The starting design is a nanobody that meets its target, a PqqD family protein from an Acidobacteriota bacterium, through its CDR3 loop.

Target sequence: MKRKRNFLAMTPLRARDWNVGEDGRVRVLVPRYGSHRFGRWLAARVDRGPIRVRLDQTGSLVWKACDGTRNVAQIAEQVAPDLQAGSDEIHDRMSTYFRELEVSRFIRWQ

Starting nanobody: QVQLQESGGGLVQAGGSLRLSCAAAGRTDIINIIGWFRQAPGKEREFVGTMRWSDGSTYYADSVKGRFIISRDNAKNTVYLQMNSLKPEDTAVYYCAAELRLGEFMYLDLYWGQGTQVTVSS

A model of the two together, with the target as the first chain:
């Protein structure tokens, strides 16, 4: 179900560590055992790094734009050429993506 | 929500054959690519071969092409690595790994099994 409030005017900010791989695409780093002291202690003991979530090209472009200075509408216009899609399709895909990012706590709203 | 469990490793003579299994359980509907990697002691993890889940197409490293065959049993959600004409240099821990689609524009960077040891004696 599509939300009716002013989603396009909301401004996302990245809330997870991340890096860029050799393919130029983003990996979002998710703590495997939680972020608190015990989880970090355990991760160090078993020598397991964080879970790495790979974003494709479009996802990476959007992620990099989530620096707290642009709203969803501005980000959508920025990545529209890469999607090669109509305005409504871009907004639907963006809504889905941002909902997934929010639910996963990859971003927060300013 | 996907579990990968390798089995079938062991000791085998050079020139022999061995069949590895990778059983996938849980949310297997999100598997995009599944495949095999191996790591010999003191060396970096090496690509062996992959299968695209949707159509079964395969791709192999040059070092194993013609000797190793990846297949799948859809009823059991199990991928096999048939290893023929084995050489001592095939000795390694073999890992099953899968790429999972997590959402719009998002994938899990390879999800790994625990590995199974293959030792080829001369």

Numbering runs sequentially along each chain, without an antibody scheme. The binder's Tyr107 and Asp109 pair backbone to backbone with a target strand at Arg54 and Arg52, and Phe105 pairs likewise with Asp56 just beyond it. Binder Phe105 and Met106 rest against the neighbouring helices, and Leu102 against target Val53. Salt bridges join binder Glu99 to Arg54, Glu104 to Arg93, and Asp109 to Arg27 and Arg52.

All structures and binding changes here are computed, not measured. Each mutant is built on, and compared with, the best design so far, called the template.

Q: Is E99W/M106L a favourable change for binding?

A: No, it is predicted to be unfavourable. Binder Glu99 loses the charge that pairs with target Arg54, while branched leucine replaces a flexible methionine lying against target Val53, Leu55, Tyr97, Glu100 and Phe106. The mutant has no reliable placement, and either edit could be responsible.

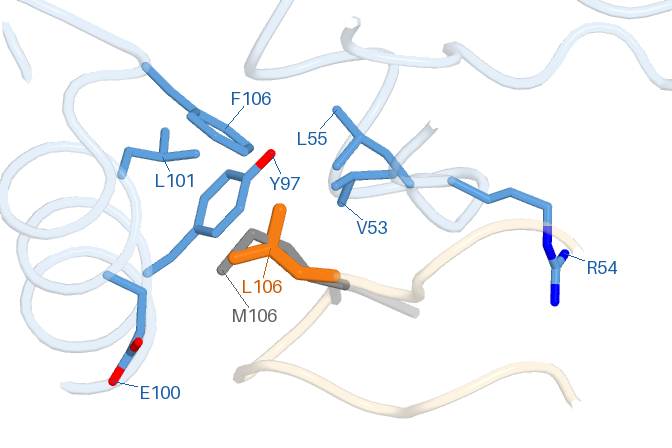
M106L beside target Val53, Leu55, Tyr97 and Phe106, with the old side chain gray, the new one orange and target residues blue. Here and below, any dashes link polar atoms that lie close in one sampled model; the discussion ignores those that don't recur across predictions.

Q: Does I30S/Y111E lose or gain affinity?

A: It gains predicted affinity and becomes the template. Neither binder position, 30 in CDR1 or 111 in CDR3, keeps steady contact with the target before or after, so the contacts do not explain the gain.

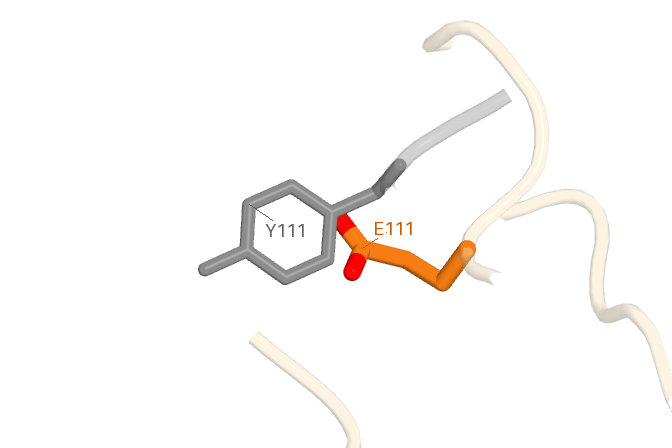
Y111E, with no target residue near enough to draw.

Q: Tighter or looser binding after F105L/D109S?

A: Much looser, by prediction, with no dependable pose. The binder's Phe105 ring lies against target Asp56, Thr58, Gly59, Arg93 and Tyr97, and leucine offers a smaller surface that is not flat. Serine at 109 also gives up the salt bridge to target Arg52, so both packing and charge may suffer.

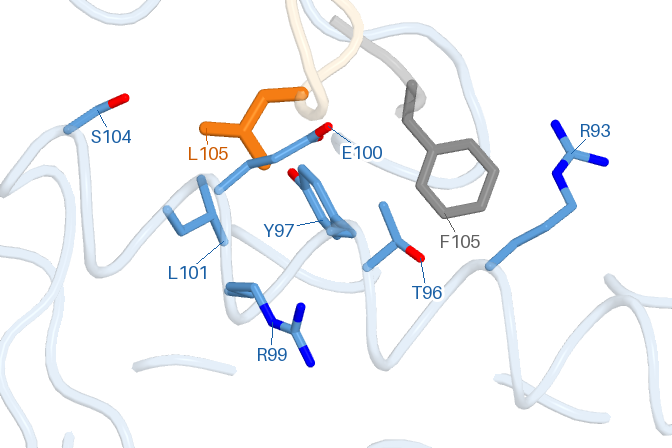
F105L, laid onto the template's pose, near target Arg93, Tyr97 and Glu100.

Q: Would F105L/L108P be a step backward?

A: Yes, a large one in the model, and the mutant's placement is uncertain. The ring at binder 105 is again removed. Leu108 only grazes target Ile51, Arg52 and Val53, but it sits between residues that pair with the target's backbone, where proline could distort the strand.

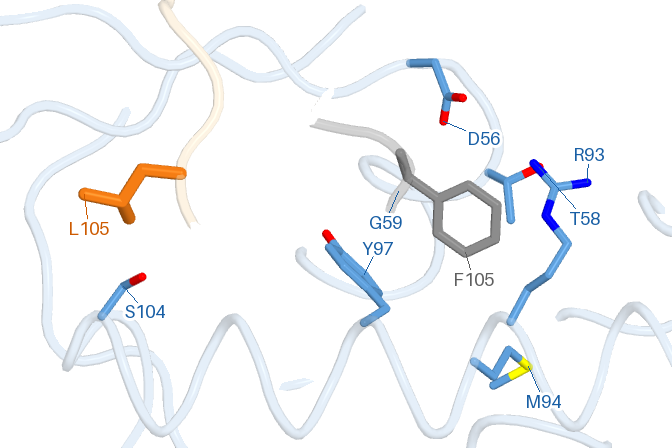
F105L, overlaid on the template's pose, with target Asp56, Gly59, Arg93 and Tyr97.

Q: Does E104N/M106D favour binding?

A: No, predicted binding worsens, and no clear pose emerges. Binder Glu104 lies along the target helix at Arg93, Thr96 and Tyr97, and neutral asparagine cannot keep its salt bridge to Arg93. Aspartate at 106 would bring a charge into a largely oily site beside target Glu100, probably a poor match.

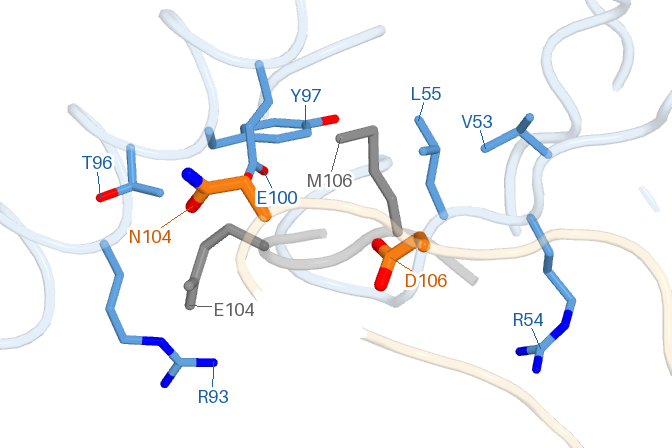
E104N/M106D, laid onto the template's pose, near target Leu55, Arg93, Tyr97 and Glu100.

Q: Is affinity gained or lost with M106F/Y107F/D109E?

A: A great deal of predicted affinity is lost. A rigid ring may not fit where the binder's Met106 does. Tyr107, lying against target Arg54 and Asp56, loses its hydroxyl, and the acid facing Arg52 grows longer. Without a trustworthy pose or separate edits, the cause stays open.

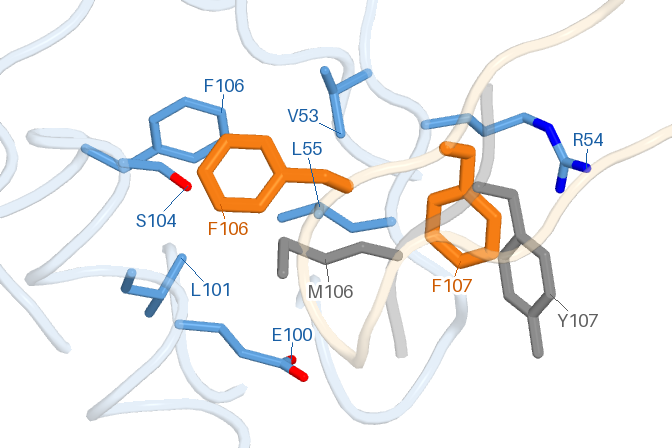
M106F/Y107F, overlaid on the template's pose, with target Val53, Arg54, Leu55 and Phe106.

Q: Does R101K/F105P/E111Y bind more tightly or more loosely?

A: Far more loosely, the model predicts, and it finds no settled pose. Binder Arg101 and Glu111 have no steady target contact in this template, which makes F105P the likeliest cause. Proline removes both the aromatic ring and the backbone NH available for pairing with target Asp56.

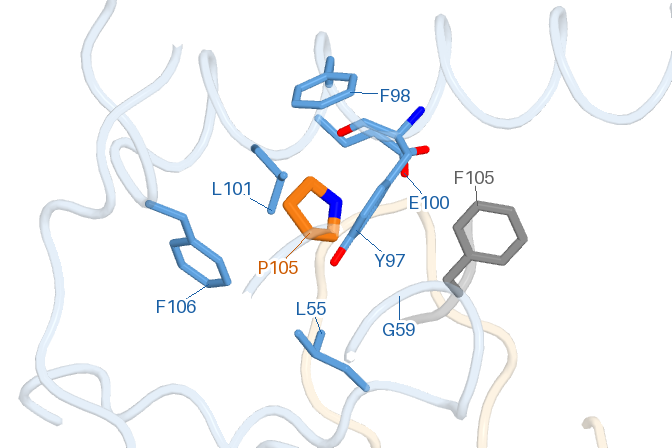
F105P, laid onto the template's pose, near target Leu55, Gly59 and Tyr97.

Q: Is F105N/L108D a step forward or back?

A: A long step back in predicted binding, with the pose left in doubt. Small, polar asparagine is unlikely to replace the binder ring's packing against target Gly59 and Tyr97. Aspartate at 108 also puts a charge near hydrophobic target Ile51 and Val53.

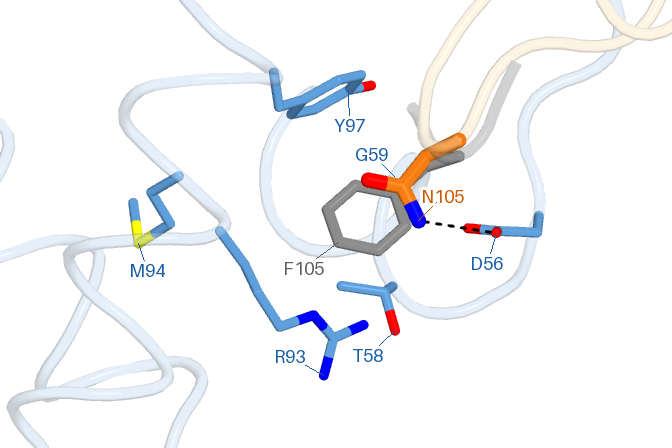
F105N with target Asp56, Thr58, Gly59, Arg93 and Tyr97.

Q: Is L102I/D109E favourable?

A: Yes, it is predicted to be favourable and becomes the template. Binder Ile102 rests on target Val53 just as leucine does. Glu109 only brushes target Arg52, where aspartate makes a salt bridge, so the contacts offer no clear reason for the gain. Evidently glutamate at 109 can be tolerated.

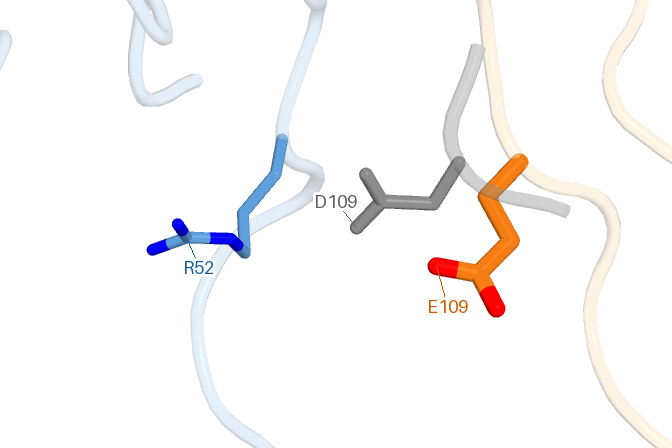
D109E beside target Arg52.

Q: Does N32Q/L110F lose or gain affinity against the template?

A: It loses affinity in the prediction. Binder Asn32, in CDR1, lightly touches target Arg54, and glutamine keeps no steady contact. Position 110 has none with either side chain, although binder Glu109 now settles against target Arg52. These small shifts do not clearly account for the loss.

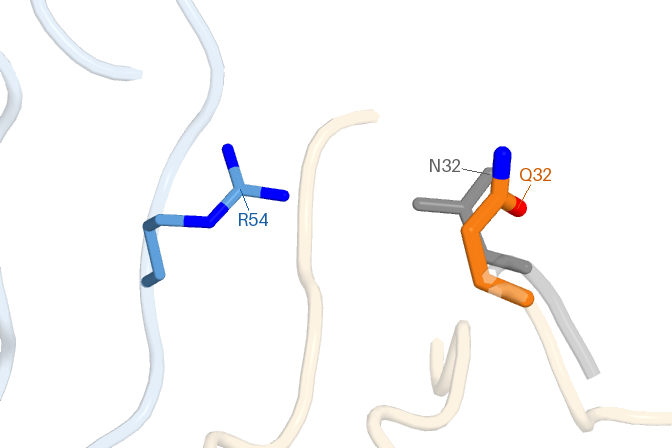
N32Q beside target Arg54.

Q: Tighter or looser with G103S/L110F/E111Y?

A: Much tighter, as modelled, and this mutant becomes the template. Binder Ser103 hydrogen-bonds to target Glu100, which glycine merely skims. Binder Phe105 gains packing against target Met94, and Glu109 gains a salt bridge to Arg54.

Some contacts go, too. Restoring Tyr111 removes the salt bridges that Glu111 makes to target Arg32 and Arg48 in the outgoing template. Binder Glu104 loses its packing on Arg93 and Tyr97 and its backbone hydrogen bond to Glu100. Phe110 still has no steady contact. The serine bond and a resettled loop plausibly help, but no edit can be credited alone.

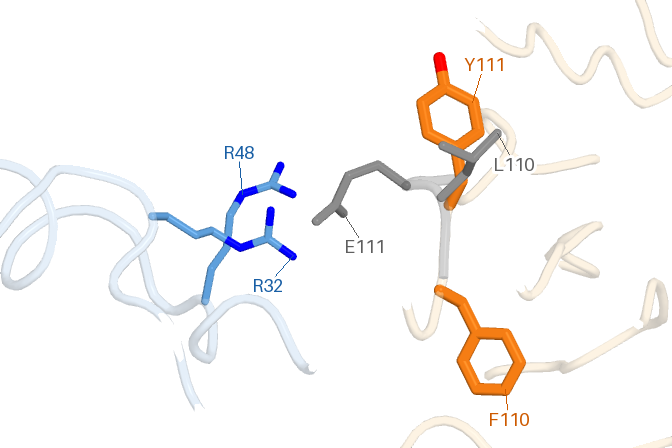
L110F/E111Y with target Arg32 and Arg48.

Q: Would F105Y/M106Q set the binder back?

A: Yes, predicted binding worsens greatly, and no pose is convincing. Binder Phe105 now lies against target Leu83 and Met94 as well as Tyr97, where an added hydroxyl may lack room or a partner. Glutamine has roughly methionine's length, but brings a polar amide to target Val53, Leu55 and Phe106.

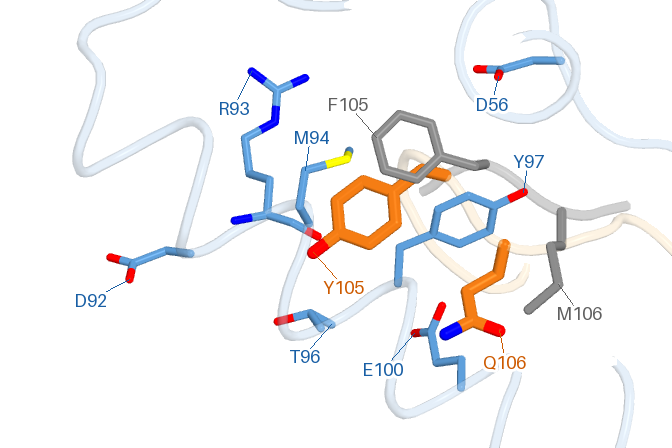
F105Y/M106Q, overlaid on the template's pose, near target Asp56, Met94, Tyr97 and Glu100.

Q: Is F105R/Y107Q good for binding?

A: No, it is predicted to be strongly unfavourable, with no reliable placement. Arginine at binder 105 would carry a charge toward target Leu83 and Met94. Glutamine at 107 could in principle keep the backbone pairing, but has no ring to lay against target Arg54.

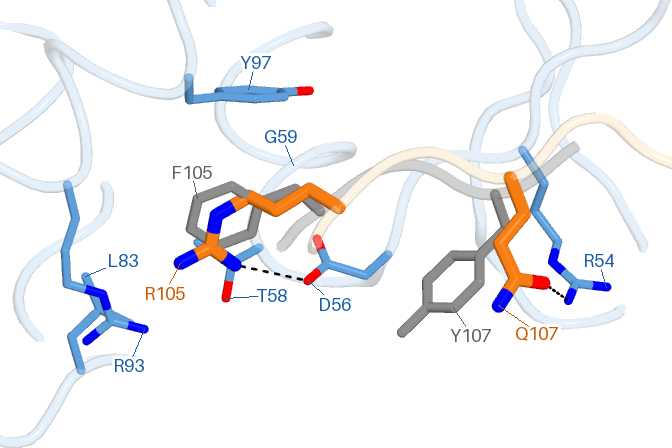
F105R/Y107Q with target Arg54, Asp56, Leu83 and Tyr97.

Q: Does affinity rise or fall with N32S/F105I/L108F?

A: Predicted affinity falls sharply, and the pose becomes uncertain. Binder Asn32 and Leu108 touch the target only lightly, so suspicion falls mainly on F105I. Isoleucine is hydrophobic but branches near the backbone, and probably cannot reach across the surface the ring covers.

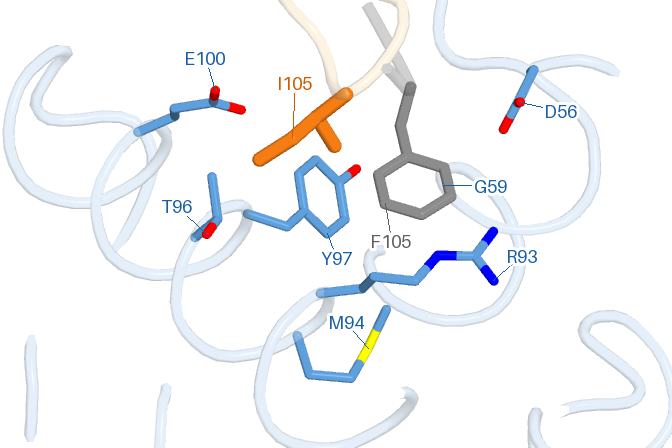
F105I, laid onto the template's pose, near target Asp56, Gly59, Met94 and Tyr97.

Q: Does M106L/Y107V tighten or loosen binding?

A: It loosens predicted binding considerably, leaving no dependable pose. Leucine at binder 106 again appears in a weaker mutant, hinting that the site by target Leu55 and Tyr97 prefers an unbranched chain. Valine suits a strand, but covers less of target Arg54 than tyrosine can.

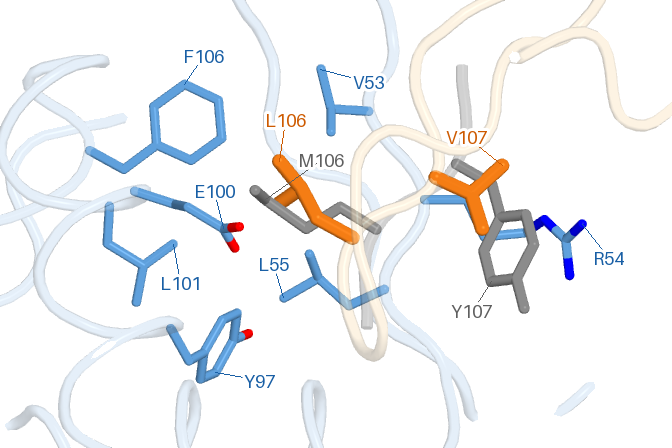
M106L/Y107V with target Val53, Arg54, Leu55, Tyr97 and Phe106.

Q: Would S103N/E109W be a step backward?

A: Yes, a large predicted one, with no clear placement. In this template, binder Glu109 forms salt bridges with target Arg27, Arg52 and Arg54, which bulky, neutral tryptophan cannot supply. The larger asparagine may also disturb the bond that Ser103 makes to target Glu100.

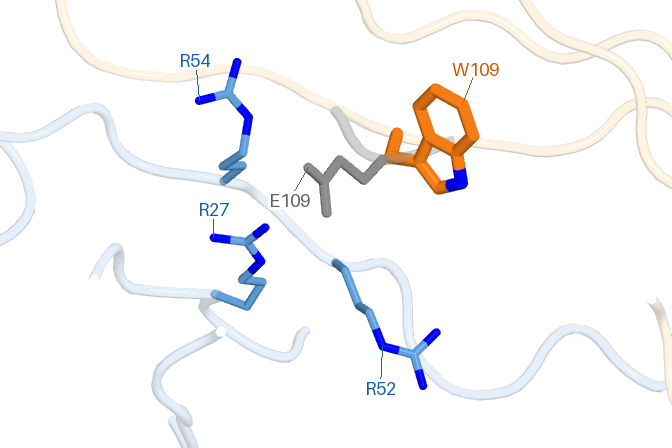
E109W with target Arg27, Arg52 and Arg54.

The best design overall is the G103S/L110F/E111Y mutant, which differs from the start by I30S/L102I/G103S/D109E/L110F. It is predicted to bind far better than the starting nanobody, and its interface is modelled with confidence.

Final nanobody: QVQLQESGGGLVQAGGSLRLSCAAAGRTDSINIIGWFRQAPGKEREFVGTMRWSDGSTYYADSVKGRFIISRDNAKNTVYLQMNSLKPEDTAVYYCAAELRISEFMYLEFYWGQGTQVTVSS

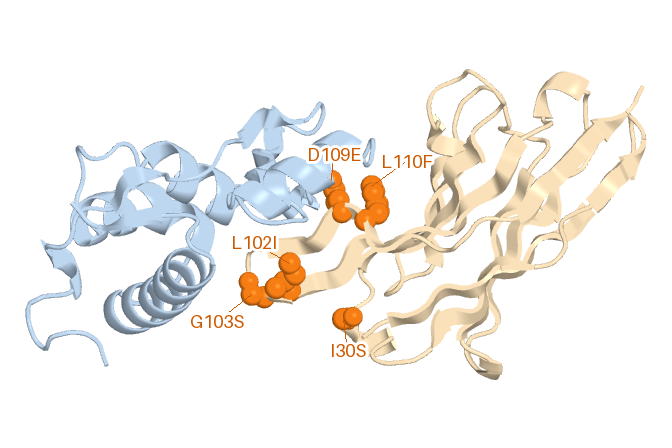
The whole final complex, with the target pale blue, the binder pale orange and the side chains that differ from the start as orange spheres.

For this target, the predictions favour a CDR3 whose residues 105, 107 and 109 pair with the backbone of target Asp56, Arg54 and Arg52. They favour phenylalanine at binder 105, against target Gly59, Leu83, Met94 and Tyr97, and flexible, hydrophobic methionine at 106, against target Val53, Leu55, Tyr97 and Phe106. Tyrosine at 107 supplies a ring over Arg54. Every mutant altering one of these side chains fares worse, though each carries other edits too.

Around that core, the predictions favour acids facing the target's arginines: binder Glu109 toward Arg27, Arg52 and Arg54, Glu99 toward Arg54, and Glu104 toward Arg93. The best design also offers a small hydrogen-bond donor, Ser103, to target Glu100. The changes to avoid, on this computed evidence, are removing those acids, putting proline in the paired stretch, and placing polar, charged or differently shaped side chains at 105 and 106.